Target, a DUF2218 domain-containing protein from Actinomycetaceae: MSEVMISVANVPTERARRYGHQLASHMGRKIDAQWDEDSARGMLIFTREGMPGGECAITCTDQHLRLELKTSPEAVEHLEFVVGIHLARFGYRDGLEVAWMRKNPIDGVETPGTTQGPLTAEDIERHRRSK

Starting minibinder: PPPRTFQEQMDALFAKYRRRAAELRRQIGAGPSPELYRALYEAREEHKRLGMDLVQDWDDEDARRRRQ

Here is the predicted structure of the unmutated complex.
Amino acid sequence: MSEVMISVANVPTERARRYGHQLASHMGRKIDAQWDEDSARGMLIFTREGMPGGECAITCTDQHLRLELKTSPEAVEHLEFVVGIHLARFGYRDGLEVAWMRKNPIDGVETPGTTQGPLTAEDIERHRRSK
Amino acid sequence: PPPRTFQEQMDALFAKYRRRAAELRRQIGAGPSPELYRALYEAREEHKRLGMDLVQDWDDEDARRRRQ
């Protein structure tokens, strides 16, 4: 019945634990989010009315922050953007680039997803004009 | 009139970009030119900017609700 699209981003960074915690904490103000500091793992669950549903697992290594998004094919572009742009904003000074790779679990076909970042200081300053 | 949800606003934004990009790619296929490639680049940058604005508005709306 329901179709699931999987999209993965492996974000190169030496600050994966910091950014993973920051992402989960920020998103937890709007959606259901969990973060376990001991294992450096998190989960975002998009349950808020007016948003597409889905979940995004956060895991960390010394060299990467891994995001694994599971959602419908209709929602994957939206949720990639939401998760990715927040992370790109948080890490603009580190030049974070969130590039997604989608996998259709039914036929195993992999396709490039969207990319967020790197953001420039000019991109960030444009948003600060809105008070 | 009831305001559109965040999902509806994002759907409309993505649909607008898909239509514009598809038209530009069709024109490029019929006759590439520097002006057409620049138009496609500009459409992508506008889409990025508007998407960032929508997400920021979504963040700001939620923060205001919690302060009330």
């Amino acid at each position: 019945m329901s179709e699931v699209m999987i999209s993965v981003a492996n974000v190169p960074t030496e600050r994966a634990r910091r950014y993973g915690h920051q992402l989960a904490s920020h998103m937890g103000r709007k959606i259901d989010a969990q973060w376990d500091e001991d294992s450096a793992r998190g989960m975002l669950i998009f349950t808020r009315e007016g948003m597409p549903g889905g979940e995004c697992a956060i895991t960390c290594t010394d060299q990467h922050l891994r995001l694994e998004l599971k959602t419908s094919p209709e929602a994957v572009e939206h949720l990639e953007f939401v998760v990715g742009i927040h992370l790109a904003r948080f890490g603009y000074r580190d030049g974070l680039e969130v590039a997604w790779m989608r996998k259709n679990p039914i036929d195993g076909v992999e396709t490039p997803g969207t990319t967020q970042g790197p953001l420039t200081a000019e991109d960030i300053e444009r948003h600060r004009r809105s008070k | 009139p009831p305001p559109r949800t965040f999902q509806e606003q994002m759907d409309a934004l993505f649909a607008k970009y898909r239509r514009r990009a598809a038209e530009l790619r069709r024109q490029i296929g019929a006759g590439p030119s520097p002006e057409l490639y620049r138009a496609l680049y500009e459409a992508r940058e506008e889409h990025k900017r508007l998407g960032m604005d929508l997400v920021q508005d979504w963040d700001d709306e939620d923060a205001r609700r919690r302060r009330q």

All structures and effects on binding here were computed, not measured, and reflect how a structure prediction model judged each interface.

The first mutant was F14→R, in helix 1 of the binder, where the phenylalanine lay against target E77, H78 and F81. It was computed to be unfavorable relative to the starting design, which remained the current lead. The model could no longer place the binder reliably. Arginine might have paired with target E77, but a flexible, charged side chain was probably a poor replacement for a flat ring.

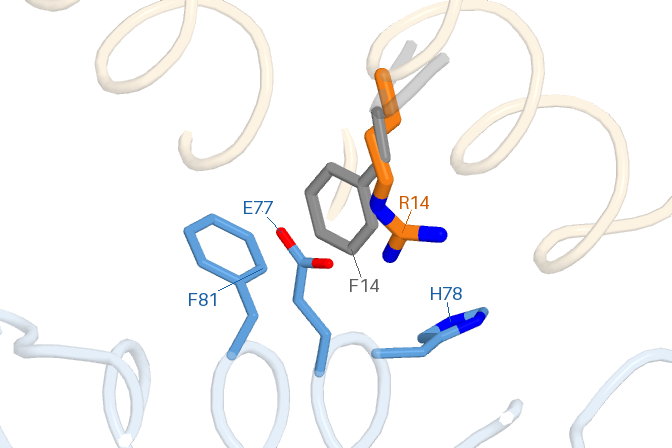
F14→R beside target E77, H78 and F81, with the old side chain in gray, the new one in orange and target residues in blue. In every panel, a dashed line is a polar contact in that particular model; a bond that most other predictions lack is treated as absent in the text.

F14→Q offered the same target patch a neutral, polar amide in place of the ring. This substitution was also computed to be unfavorable, and the binding mode was again uncertain. That suggested the trouble went beyond arginine's charge and lay in the loss of the ring's packing surface.

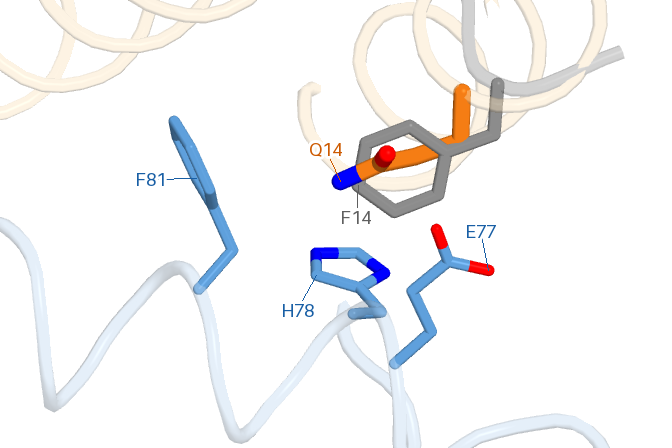
F14→Q with target E77, H78 and F81.

In binder helix 2, M52→T shortened a side chain that touched target I85, L119 and H127. The computed effect was neutral, so methionine stayed. Threonine still reached I85 and L119 but not H127. Binder K48 lost its salt bridge to target D123, while binder H47 gained a hydrogen bond to target E77, so small gains and losses may have canceled out.

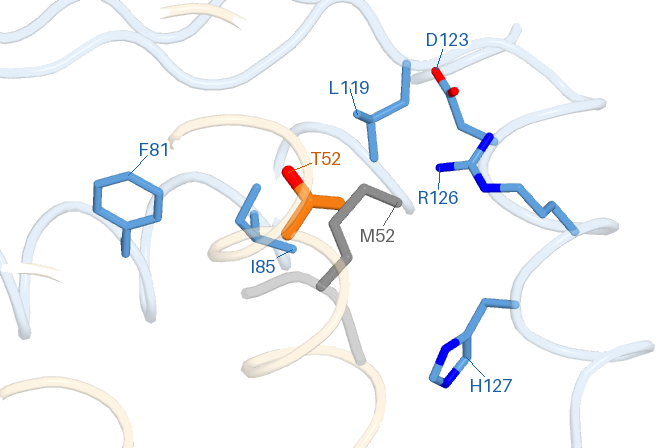
M52→T among target F81, I85, L119, D123, R126 and H127.

Further along helix 2, D62→W replaced an aspartate that rested against target K30 and formed a salt bridge with target R48. The prediction came out unfavorable, with no dependable bound arrangement. A bulky indole may have been hard to accommodate among these charged side chains, and it could not supply the ion pair.

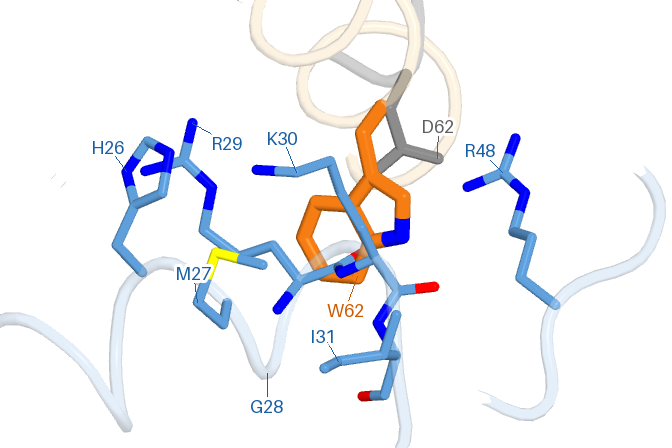
D62→W laid onto the earlier design's pose, with target H26 through I31 and R48.

F14→L exchanged the ring facing target E77, H78 and F81 for a branched aliphatic side chain. It was computed to be unfavorable, and the model found no convincing placement for the binder. Hydrophobicity alone was apparently insufficient here, which pointed to a need for the size or flat face of an aromatic residue.

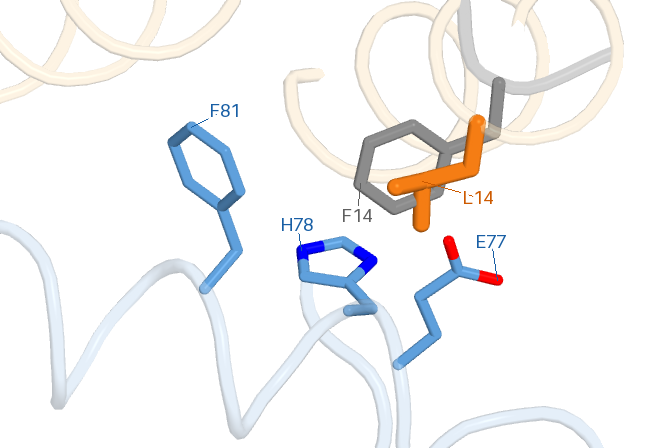
F14→L next to target E77, H78 and F81.

Q56→S trimmed a helix 2 glutamine that hydrogen-bonded to target R89 and leaned on target H127. Predicted binding was essentially unchanged, and the starting design remained the current lead. Serine only grazed H127 and made no bond to R89, suggesting that the glutamine's contacts contributed little in this pose.

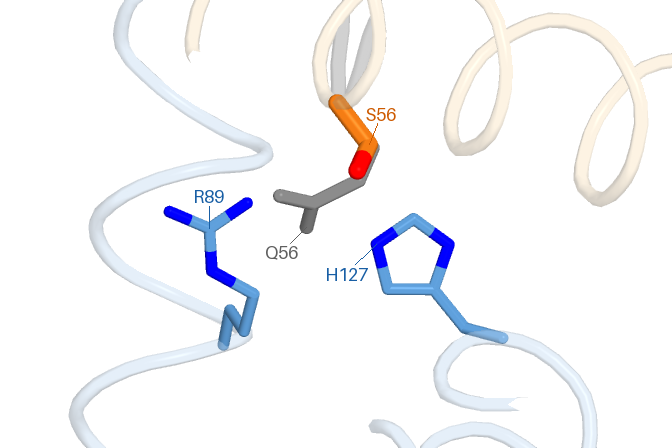
Q56→S with target R89 and H127.

F14→W put an indole where the phenyl ring met target E77, H78 and F81. This mutant was computed to be favorable and became the current lead. Tryptophan kept E77 and H78 but gave up F81, and the binder shifted on the target. Binder F6 moved from target M51 to K30 and H86, while binder Q7 left target M51 and its backbone hydrogen bond with G50 to lie against I31. A broad aromatic face seemed to suit position 14, though the gain may have come partly from the rearranged interface.

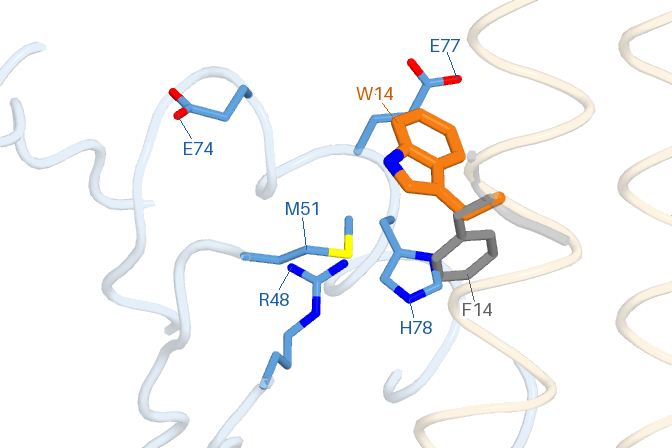
F14→W with the old binder laid onto the new pose, near target R48, M51, E74, E77 and H78.

With W14 in place, R66→K altered a residue near the end of helix 2 that lay against target R29 despite their shared positive charge. The substitution was computed to be unfavorable. Lysine stayed near R29 but no longer packed against it. Arginines can stack their flat guanidinium groups, so lysine may have kept the repulsion without that compensation.

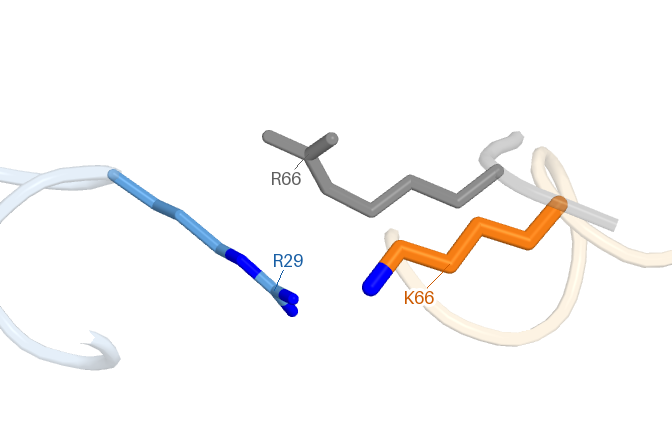
R66→K beside target R29.

K48→M removed the charge from a helix 2 side chain that, in the current lead, rested on target F81. It was computed to be neutral and was not kept. Methionine made the same contact, suggesting that lysine's hydrocarbon stretch already provided what the ring needed. Elsewhere, binder Q7 gained a hydrogen bond to the backbone of target T47, and binder M52 lost touch with target I124.

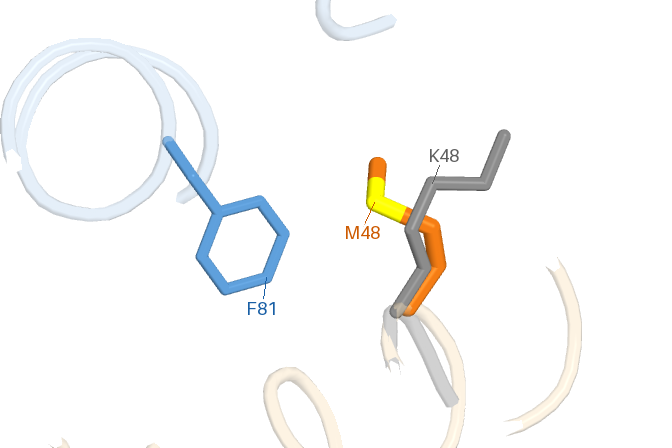
K48→M beside target F81.

In helix 1, Q7→N took one methylene out of the glutamine that contacted target I31. The computed effect was unfavorable. The binder shifted, with asparagine hydrogen-bonding to the backbone of target G50 and lying along the G50 to P52 loop. Meanwhile, binder F6 left target K30 and H86, and binder D11 lost its salt bridge to target R48. Those losses may have outweighed the new hydrogen bonds.

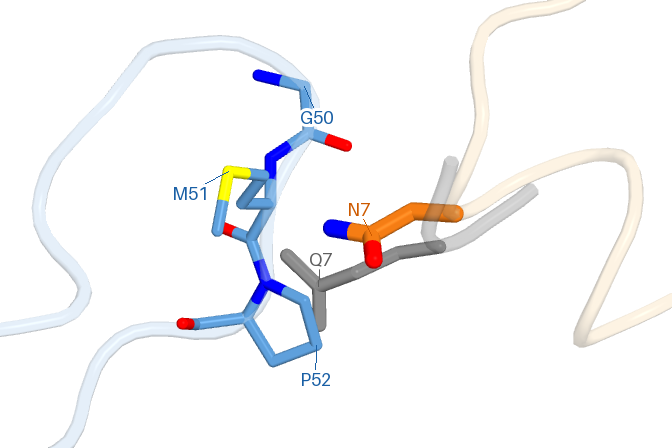
Q7→N with the old binder laid onto the new pose, alongside target G50, M51 and P52.

D60→N neutralized a helix 2 aspartate that had no consistent contact with the target. The model predicted no real difference, so aspartate was retained. Asparagine found no lasting partner either, as might be expected for a similarly shaped residue at the margin of the interface.

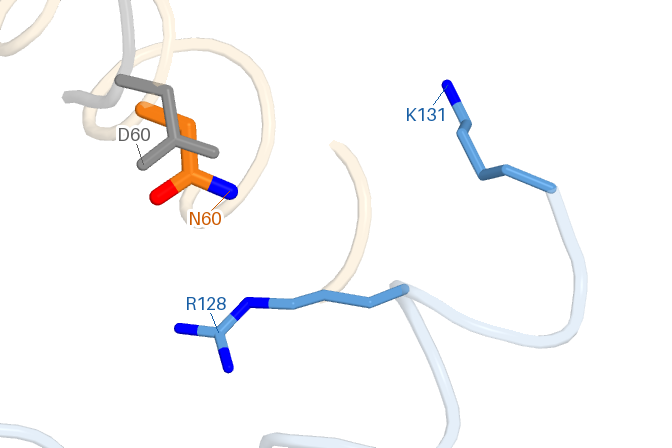
D60→N with target R128 and K131.

V55→Y introduced a phenol ring where a helix 2 valine sat against target H86 and R89. This was computed to be strongly unfavorable, and the binder could not be docked with confidence. Valine probably occupied a tight space between the binder and target helices, where tyrosine would have forced them apart.

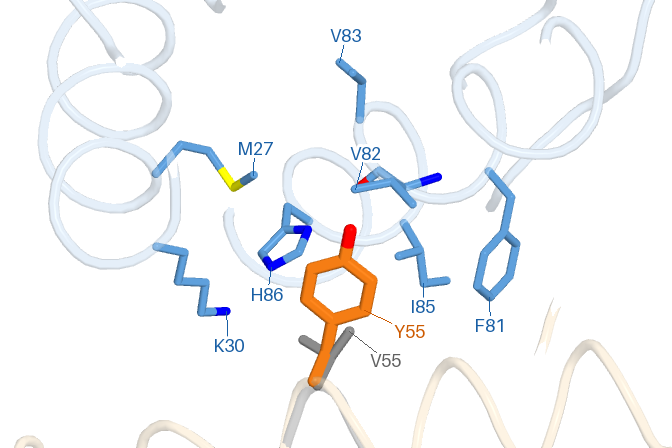
V55→Y laid onto the earlier design's pose, among target M27, K30, F81, V82, V83, I85 and H86.

One helical turn along, D59→Q replaced an aspartate that hydrogen-bonded to target H26 and formed salt bridges with target K30 and R89. Here too the computed effect was strongly unfavorable, leaving no trustworthy pose. The short carboxylate likely anchored the helix in this basic cluster. Glutamine is both neutral and longer, so the mutant did not separate charge from fit.

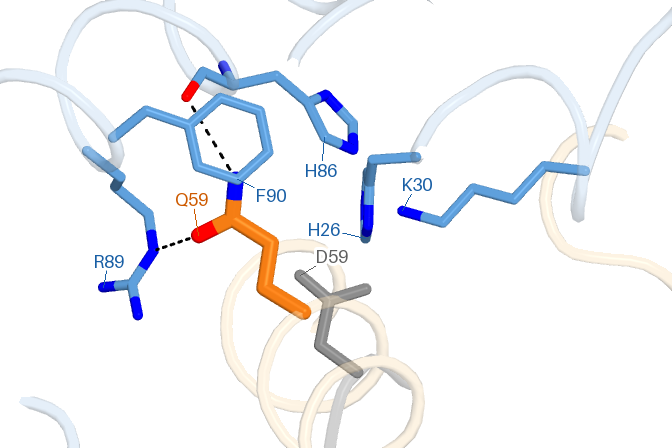
D59→Q among target H26, K30, H86, R89 and F90.

D62→E lengthened the acidic side chain that, in the current lead, paired with target R29. It came out neutral in the prediction and was not carried forward. Glutamate kept the salt bridge and also packed against R29, while binder R66 stopped doing so. The flexible target arginine could apparently accommodate either length of acid.

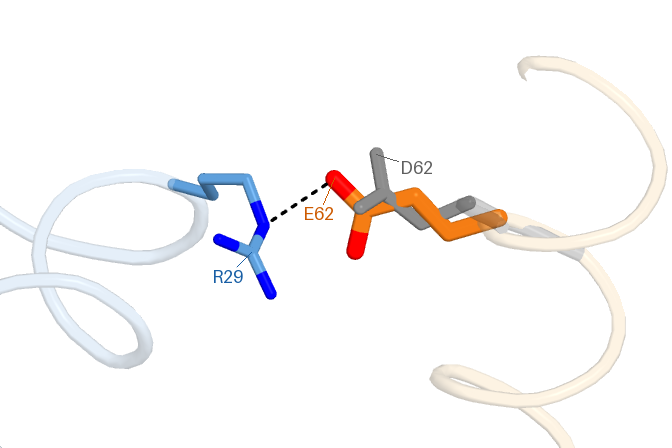
D62→E beside target R29.

D62→S swapped that same partner of target R29 for a small, uncharged residue. This too was computed to be neutral, and aspartate stayed. Serine touched target K30 in a shifted pose, with binder Q7 returning to target G50 and M51 and binder F6 leaving target K30 and H86. The salt bridge therefore looked dispensable, making bulk the likelier problem with tryptophan, although that was tested in the original pose.

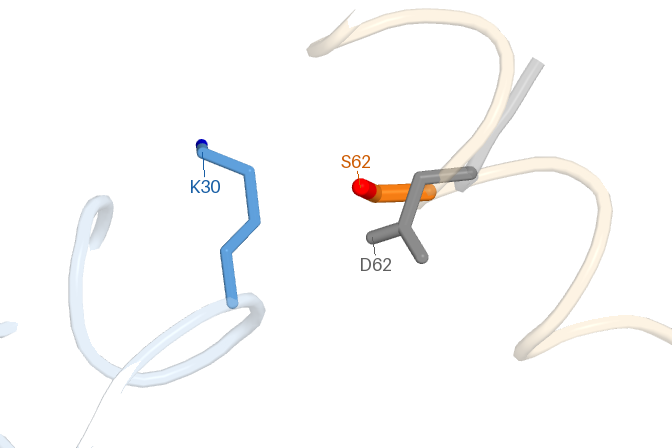
D62→S with the old binder laid onto the new pose, near target K30.

E46→R reversed the charge of a helix 2 residue that made no persistent contact with the target. The substitution was computed to be favorable, and R46 joined W14 in the current lead. Arginine had no stable target partner either, so the contacts did not explain the gain. An effect on the binder's overall charge or its own helices was possible, but speculative.

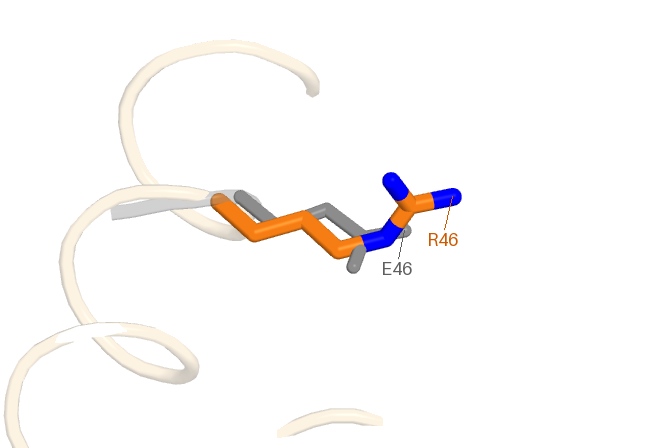
E46→R, with no target residue close enough to be drawn.

W14→F restored the original residue in the R46 background, replacing the indole that lay on target E77 and H78. The reversion was computed to be strongly unfavorable, so tryptophan stayed. Phenylalanine regained target F81, and the binder slid back toward target G50 and M51. Binder F6 lost target K30 and H86, and the salt bridge from binder D11 to target R48 broke. This supported the idea that the larger ring helped set the position of helix 1 as a whole.

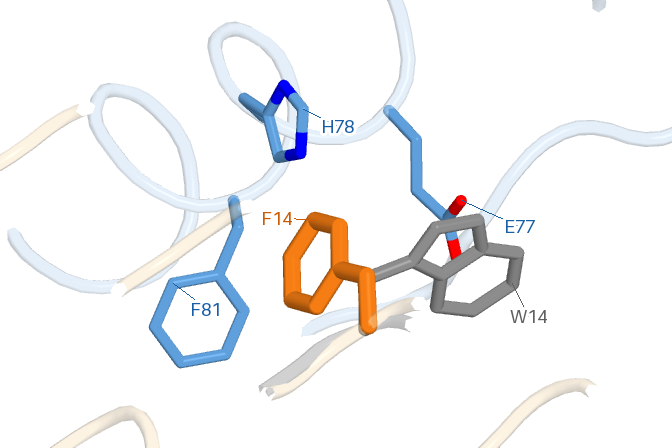
W14→F with the old binder laid onto the new pose, beside target E77, H78 and F81.

M52→L placed a branched hydrophobic residue where the helix 2 methionine contacted target I85, L119 and D123. This mutant was computed to be strongly favorable and became the current lead. Leucine kept those partners and added target R89, which binder V55 no longer touched. Binder R49 also settled against target R126, although binder R44 lost a salt bridge to target E77. Leucine is less flexible than methionine and offers more nonpolar surface than threonine, so it may have filled this patch more effectively than either.

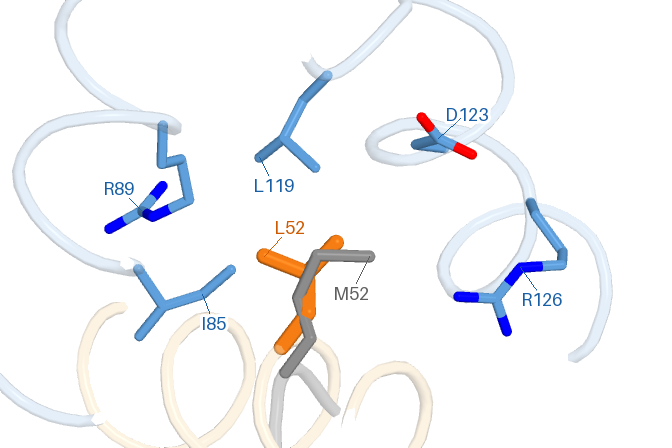
M52→L among target I85, R89, L119, D123 and R126.

The best design overall carried F14→W, E46→R and M52→L. Its interface was confidently modelled and was computed to be far more favorable than that of the starting design.

Final sequence: PPPRTFQEQMDALWAKYRRRAAELRRQIGAGPSPELYRALYEARERHKRLGLDLVQDWDDEDARRRRQ

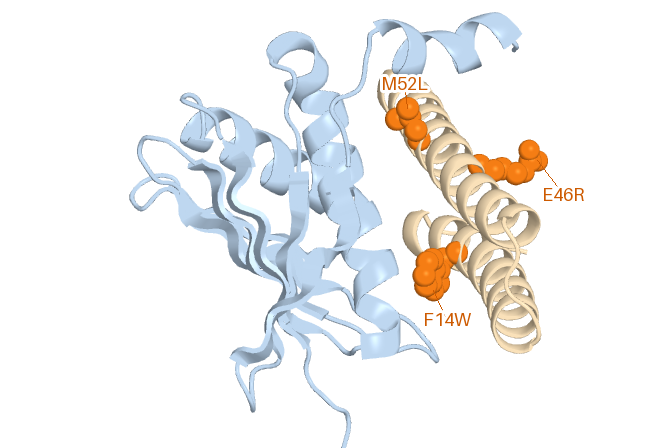
The final complex, with the target in pale blue, the binder in pale orange and side chains that differ from the start as orange spheres.

For this target, the predictions favored a large aromatic residue at binder position 14, against target E77 and H78. Tryptophan did better than phenylalanine, while leucine, glutamine and arginine did worse. On helix 2, they favored leucine at 52 against target I85 and L119, a compact valine at 55 against target H86, and aspartate at 59 among target H26, K30 and R89. Arginine was preferred to lysine at binder position 66, glutamine to asparagine at 7, and arginine to glutamate at 46, the last without any evident contact.

The binder was more forgiving of methionine at 48, serine at 56, asparagine at 60, and glutamate or serine at 62, none of which appreciably changed predicted binding. The main things to avoid, going by the predictions, were a smaller or nonaromatic residue at 14, a bulky ring at 55 or 62, and loss of the short acidic side chain at 59.